# Side-chain swaps in a nanobody against a SecDF P1 head subdomain

The target was a SecDF P1 head subdomain domain-containing protein from an unclassified Curtobacterium, and the sequence used may represent only one domain of it.

Target sequence: MKGPRFTRLAAAAGLVAVLTGCATQAPPADGPAMKSLQLRAVVSEVEEACTAPPVTTDVAASACDQDGATTYRLAKSLGSITPTSAHLSDGEGAGGSIVLQLDRTDSDVLASATRETIDERMAILLDGRVISAPQVMEPLTGGEVTLAFGSSAEAREVDDRLRATTSEDSR

The binding site spanned several strands, the neighboring loops and a few helical residues. The binder was a 116-residue nanobody (VHH), numbered sequentially along its chain rather than by an antibody convention.

Starting binder sequence: QVQLVESGGGLVQPGGRLRLSCAASGFTFGYTLLQWYRQSPGTERELVAAIMDPNGKPDYGDSVKGRFTISRDNAKTTVYLEMNSLKPEDTATYYCSAIAFLRKYWGRGTQVTVSS

Here is the predicted structure of the unmutated complex.
């Protein structure tokens, strides 16, 4: 004789929903894994204390170098590039450089910007400040860019800033 | 075209001296990092010395500090490495390098051999 139907009531004790420590998954993403570099023609430069604010627009502007010892007067933006990778040079202690890799799109931006600045200087801006202002002799059409700095400490600082983001680990 | 040509390598006894030269062509000055590297067989390439144009101070790897001096002559577009108190451990191919126009350039190297 079979026993029919008893429904099991599992009394699930209601769990206190504690809102502290909500595990919402991703922090807001504000940008790419690396920071962008803005490209501009140099109109002039003066070696004196710089009071210009960081550049935040695409129009012609004044900008400081990294330590505020040089004031640049810059033409309008020629575009921006975002490296896919950056690596400090493999030497120790003696000067410094950063090797950047670019995708095809940003390689084309750089090639266009360097084509427009042949026989002039092109400023490269990070966080609205000039980190490099090389003379341009030919269009750069490869996907690799090498930035030179006067010290390994300076190169390391720029490399760290390139990897800094507000919403993402740089690894 | 950018070219770097090293000269001044050779055979020298321990305690001796050599002066390496690197003649650059296709360069104008401005934001150029000039470097000397060396490499012995079976080792990784080692950065030896660097100097930044226009206002950079010379800098050196720890193994050569106090014995080697980097300098340049901007009028001749030439960088030098004065090597004093040479040791057998300094035996290597020495390469000149330049970072200019957002690119790195290499010379072909010159051999330095330090032995009795």

All structures and binding outcomes here were computed predictions, not experimental measurements. Each variant was built on and compared with the baseline, the best design up to that point.

## 1. M52N and R103V

Binder M52, in CDR2, lay against target A148, F149 and G150. Binder R103, in CDR3, formed a salt bridge with target E138 and rested on L140. Given M52N and R103V, the variant was expected to fall far short of the baseline in binding.

N52 retained only G150, V103 merely grazed L140 and T146, and binder A50 and D59 lost contact with target A94. Reduced packing and the missing salt bridge were both plausible causes. The starting design remained the baseline.

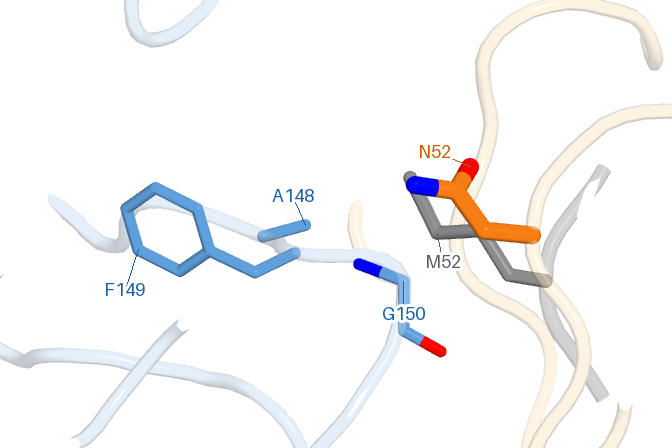
M52N near target A148, F149 and G150, with the old side chain in gray, the new one in orange and target residues in blue. Here and below, any dashes link polar atoms that lie close in one sampled model; a bond that most other predictions lack is treated as absent in the text.

## 2. Y31R and M52F

Binder Y31, in CDR1, hydrogen-bonded to target Y72 and R121 and packed against R121 and A133. M52 covered target A148 through G150. The predicted outcome of Y31R with M52F was a more stable complex.

R31 formed a salt bridge with target E45, although it also sat against the like-charged R121. F52 kept the methionine's partners, while binder T28 lost its hydrogen bond to target Q135. The new charge pair or the rigid ring may have helped, but their effects were not separated. This variant became the baseline.

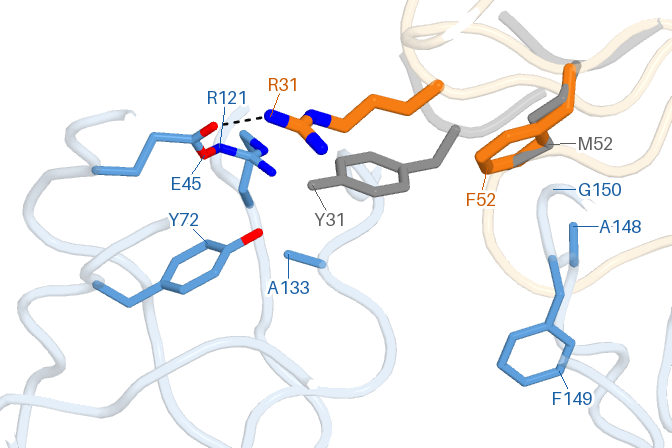
Y31R and M52F with target E45, Y72, R121, A133 and A148 through G150.

## 3. L33I and F52Y

Binder L33, in CDR1, touched target A148, and F52 lay across A148 through G150. Predicted binding with L33I and F52Y worsened.

I33 reached G96 and S97 as well as A148. Y52 hydrogen-bonded to the A94 backbone and shifted onto G96, G150 and S151, leaving A148 and F149. That shift, or the altered branching at position 33, may have cost more than the hydrogen bond returned. Neither swap was kept.

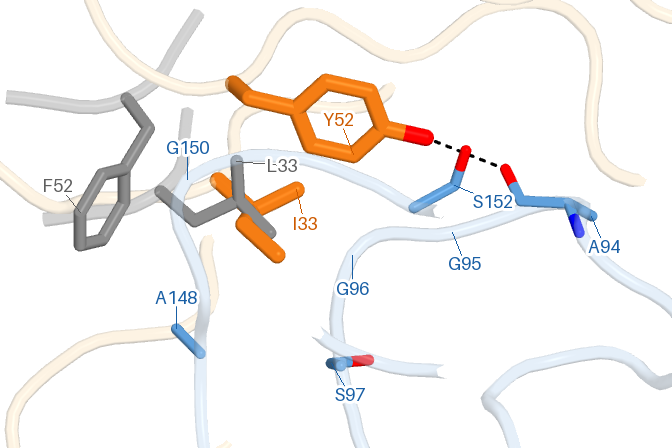
F52Y and L33I with target A94 through S97, A148, G150 and S152.

## 4. L33F and L102R

Binder L33 rested on target A148. Binder L102, in CDR3, sat among the nonpolar target residues I124, P134, L140 and V145, and its backbone hydrogen-bonded to that of T146. For L33F with L102R, computed binding was far lower.

The complex could not be modelled reliably. Burying a charge in a hydrophobic pocket is costly, though the larger ring at position 33 could also have interfered. The baseline was unchanged.

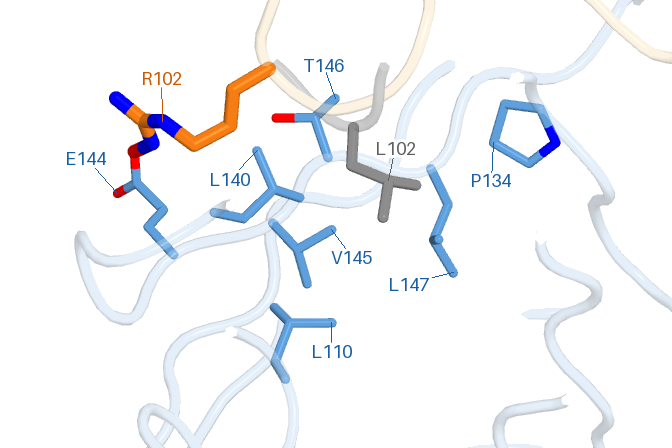
L102R with target L110, P134, L140 and E144 through L147.

## 5. G30R and A100P

Neither binder G30, in CDR1, nor A100, in CDR3, made a consistent contact with the target. When G30R and A100P were introduced, predicted affinity rose.

P100 packed against target M137, whereas R30 found no regular partner. Binder Q35 gained a hydrogen bond to the target G95 backbone, Y37 met D90 and L47 met G95, while F52 left A148. Proline restricts backbone motion and may have held CDR3 in a suitable shape, but it was not tested alone. Both swaps were carried forward.

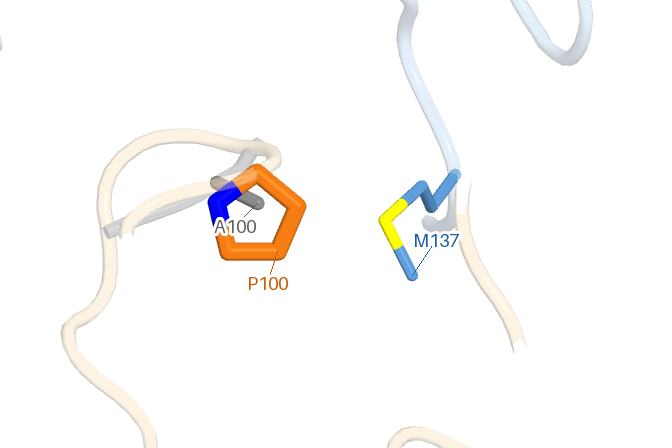
A100P beside target M137.

## 6. L102N

Binder L102 occupied the pocket of target I124, P134, L140 and V145 and paired with the T146 backbone. Against the baseline, L102N was predicted to lose heavily on binding.

N102 touched only L140, and the backbone hydrogen bond disappeared. Binder F27 also lost target M137, and L33 lost G96. Asparagine resembles leucine in shape, so its polarity probably made it a poor occupant of this pocket. Leucine was retained.

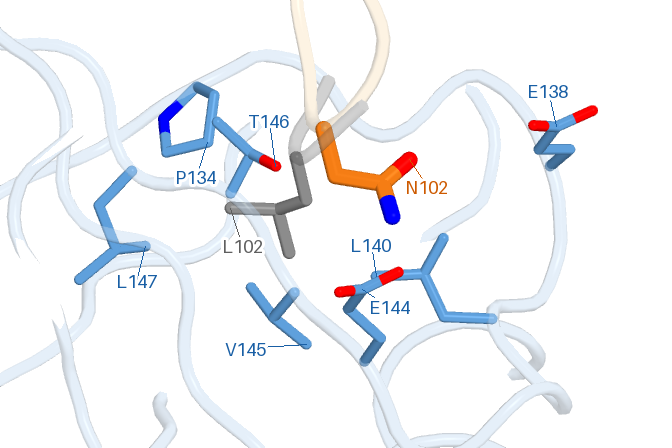
L102N with target P134, E138, L140 and E144 through L147.

## 7. G26D and L102R

Binder G26, in CDR1, only brushed target M137, while L102 filled its nonpolar pocket. Given G26D and L102R, the variant was expected to bind far more weakly than the baseline.

No dependable binding arrangement emerged. L102R was shared with variant 4 and was the likelier cause, although a contribution from G26D could not be excluded. Both swaps were discarded.

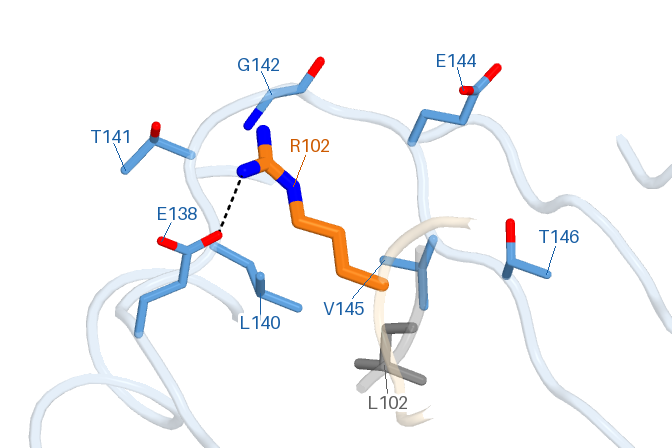
L102R with target E138, L140 through G142 and E144 through T146.

## 8. I99V

Binder I99, in CDR3, lay on target strand residues T146 and A148. In the models, I99V left the stability of the complex essentially unchanged.

V99 kept both partners, suggesting that a slightly smaller branched side chain was enough for this surface. The baseline kept isoleucine.

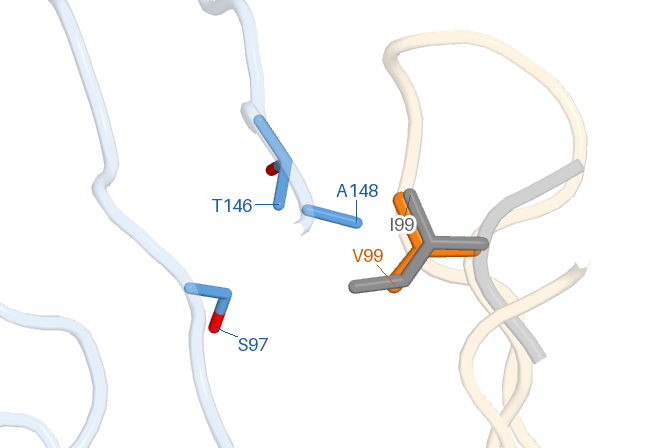
I99V with target S97, T146 and A148.

## 9. F101Y

Binder F101, in CDR3, packed against target T114 and the loop from P134 to M137. Predicted binding with F101Y held about level.

Y101 stayed on that loop, gave up T114, reached E138 and L140, and hydrogen-bonded to the E138 backbone. Either aromatic ring appeared to serve, with no net return from the added hydroxyl. The swap was not adopted.

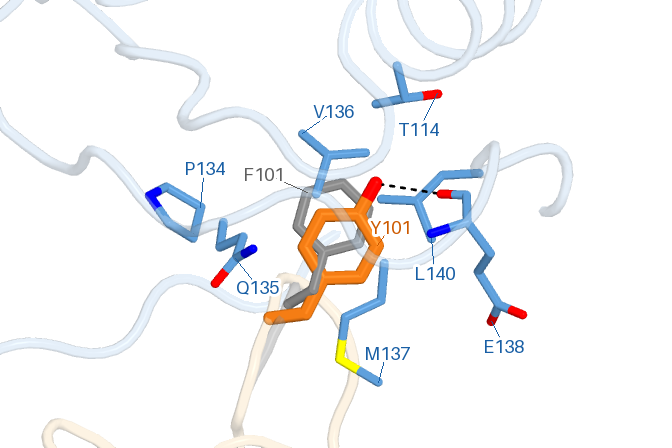
F101Y with target T114, P134 through E138 and L140.

## 10. L102Q and K104L

Binder L102 sat in the hydrophobic pocket, and K104, also in CDR3, lightly touched target S89 and S97. For L102Q with K104L, modelled binding was much lower.

The binder could not be placed with confidence. K104L was not tested separately, but the result was consistent with the pocket disfavoring polar side chains even when uncharged. The baseline stood.

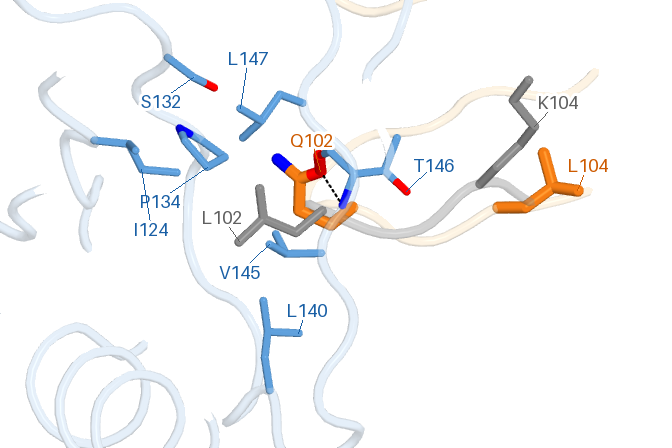
L102Q and K104L with target I124, S132, P134, L140 and V145 through L147.

## 11. R31N and F52M

By this stage, binder R31 had no persistent target contact, and F52 rested on target F149 and G150. When R31N and F52M were introduced, predicted affinity stayed about the same.

N31 likewise lacked a partner, M52 covered A148 through G150, and binder Y37 left target D90. Unless the swaps offset each other, neither the arginine nor the ring was essential in this background. R31 and F52 were retained.

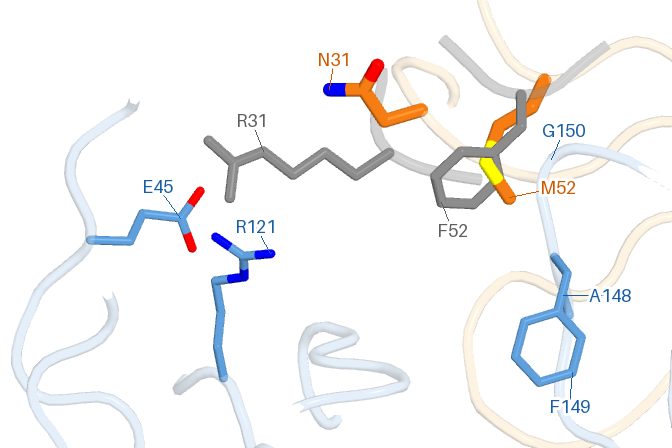
F52M and R31N with target E45, R121 and A148 through G150.

## 12. F27V

Binder F27, in CDR1, leaned on target M137. Against the baseline, F27V was predicted roughly to tie on binding.

V27 made no lasting contact. Binder F52 regained target A148, while the Q35, Y37 and L47 contacts gained in variant 5 disappeared. These contacts, and that of F27, therefore seemed to be minor or replaceable. Phenylalanine stayed in the baseline.

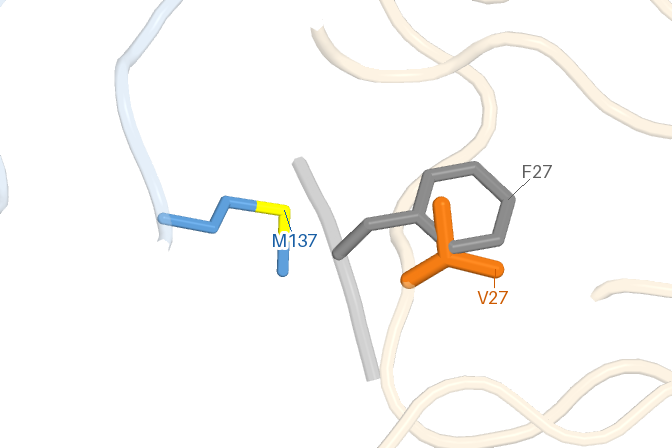
F27V beside target M137.

## 13. I99Y

Binder I99 packed against target T146 and A148. Given I99Y, the variant was expected to fall well below the baseline in binding.

Y99 kept both partners, added L147 and hydrogen-bonded to the T146 backbone. However, binder L33 lost target G96, and Q35 lost its bond to G95. Since valine had been tolerated, the bulky ring probably disturbed a close fit against the strand. The swap was rejected.

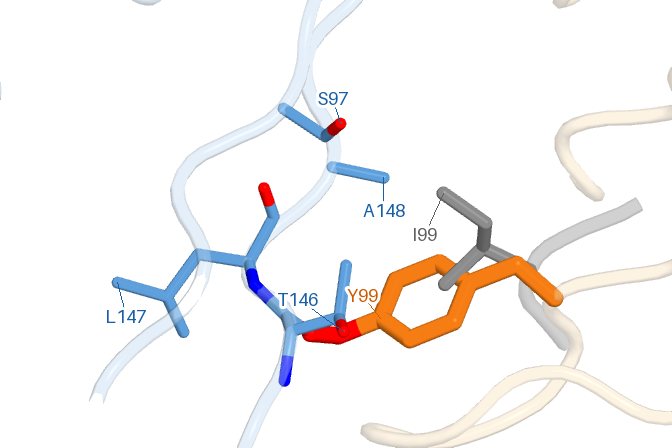
I99Y with target S97 and T146 through A148.

## 14. K104Q

Binder K104 made only glancing contact with target S89 and S97. The computed outcome of K104Q was a more stable complex.

Q104 just reached T146, and binder Y37 lost its packing and hydrogen bond with target D90. The contacts did not explain the gain, though a neutral side chain may have been easier to accommodate at the interface edge. This variant became the baseline.

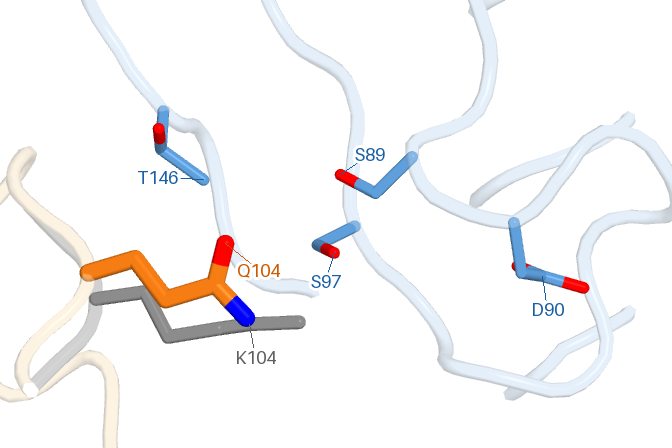
K104Q with target S89, D90, S97 and T146.

## 15. L102R

Binder L102 still contacted target I124, P134, L140 and V145 and bonded to the T146 backbone. Predicted binding with L102R alone worsened sharply.

Again, no reliable complex was obtained. This swap was thus damaging by itself, most likely because a long, charged side chain could not settle into the nonpolar pocket. The baseline was unchanged.

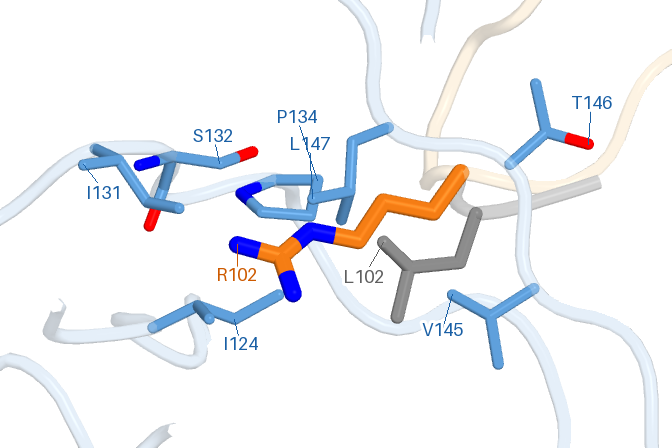
L102R, laid onto the earlier design's pose, with target I124, I131, S132, P134 and V145 through L147.

## 16. L33F

Binder L33 lay against target G96 and A148. For L33F, computed binding was far lower.

F33 traded G96 for F149. Binder Q35 and A50 lost target G95, and L47 lost D90. New hydrogen bonds from binder T28 to target Q135 and from D59 to the G95 backbone did not compensate, nor did a restored salt bridge from R31 to target E45. The ring was probably too large and shifted the binder on the glycine-rich loop. Leucine was kept.

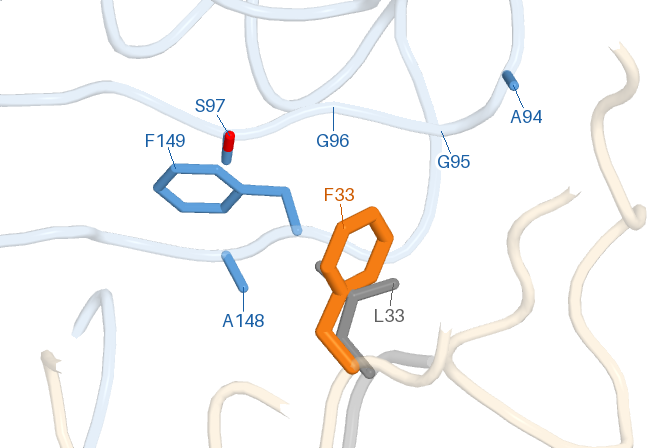
L33F with target A94 through S97, A148 and F149.

## 17. L102I

Binder L102 nestled among target I124, P134, L140 and V145, paired with the T146 backbone. When L102I was introduced, predicted affinity fell steeply.

I102 preserved the backbone bond, L140 and V145, but exchanged I124 and P134 for L110 and L147. Binder F52 gained target F149. Hydrophobicity alone was apparently insufficient, and branching closer to the backbone probably seated the side chain less well. The swap was discarded.

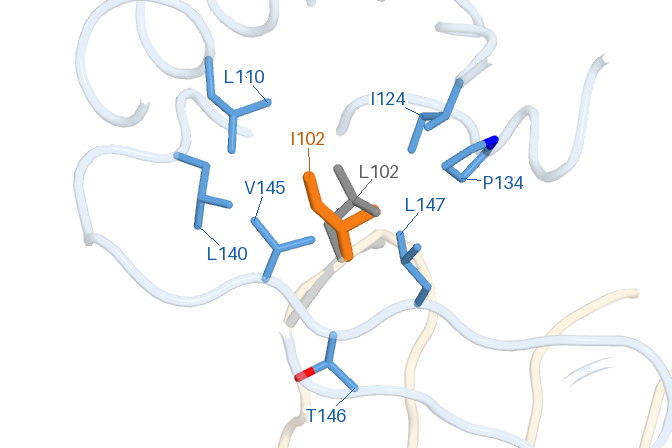
L102I with target L110, I124, P134, L140 and V145 through L147.

## 18. R103N and Y105H

Two CDR3 residues of the binder engaged target E138, R103 through a salt bridge and Y105 through a hydrogen bond. Against the baseline, R103N with Y105H was predicted to lose on binding.

N103 only skimmed E138, L140, E144 and T146, and H105 had no stable partner, although binder F52 gained target F149. Both shorter side chains let go of the glutamate, which probably caused the decline, but their shares were unresolved. Neither swap was kept.

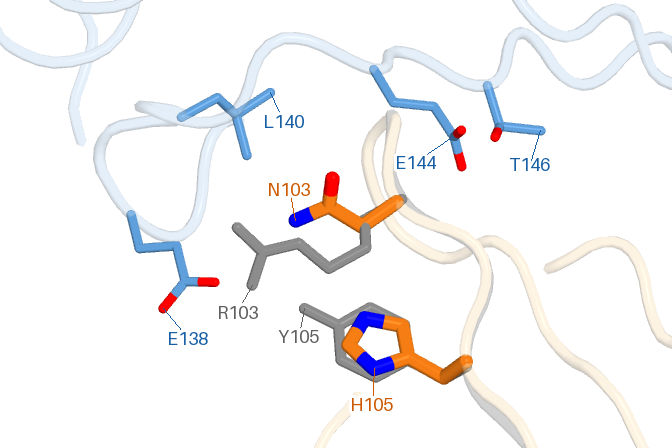
R103N and Y105H with target E138, L140, E144 and T146.

## Final design and target preferences

The best design was variant 14, carrying G30R, Y31R, M52F, A100P and K104Q. It was predicted to bind far better than the starting design, and its interface was modelled with confidence.

Final binder sequence: QVQLVESGGGLVQPGGRLRLSCAASGFTFRRTLLQWYRQSPGTERELVAAIFDPNGKPDYGDSVKGRFTISRDNAKTTVYLEMNSLKPEDTATYYCSAIPFLRQYWGRGTQVTVSS

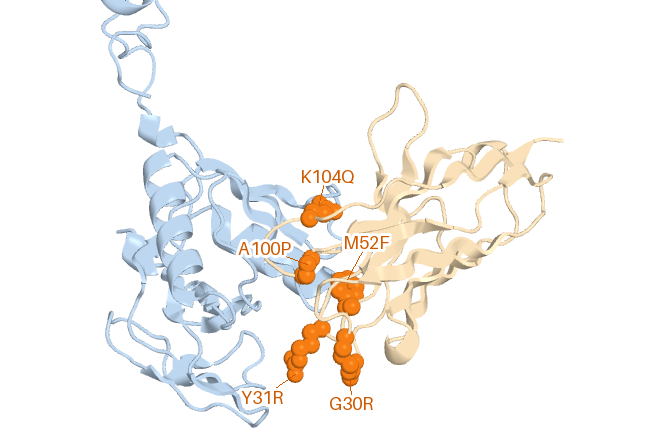
The whole final complex, with the target in pale blue, the binder in pale orange and side chains that differ from the start as orange spheres.

The predictions favored an interface centered on CDR3. Binder position 102 needed leucine, seated among target I124, P134, L140 and V145 and backbone-paired with T146. Position 101 accepted phenylalanine or tyrosine on the target loop around M137, and position 99 accepted isoleucine or valine over T146 and A148. R103 and Y105 were best kept for target E138, although neither was changed alone. Glutamine was preferred to lysine at 104, and P100 was favored as a pair with R30.

Outside CDR3, the models favored leucine at binder position 33, against target G96 and A148, and a nonpolar phenylalanine or methionine at 52, near target G150. Positions 27 and 31 appeared more tolerant. The predictions argued against polar, charged or differently branched residues at 102, aromatic rings at 33 or 99, and accepting a poorer fit in exchange for extra hydrogen bonds.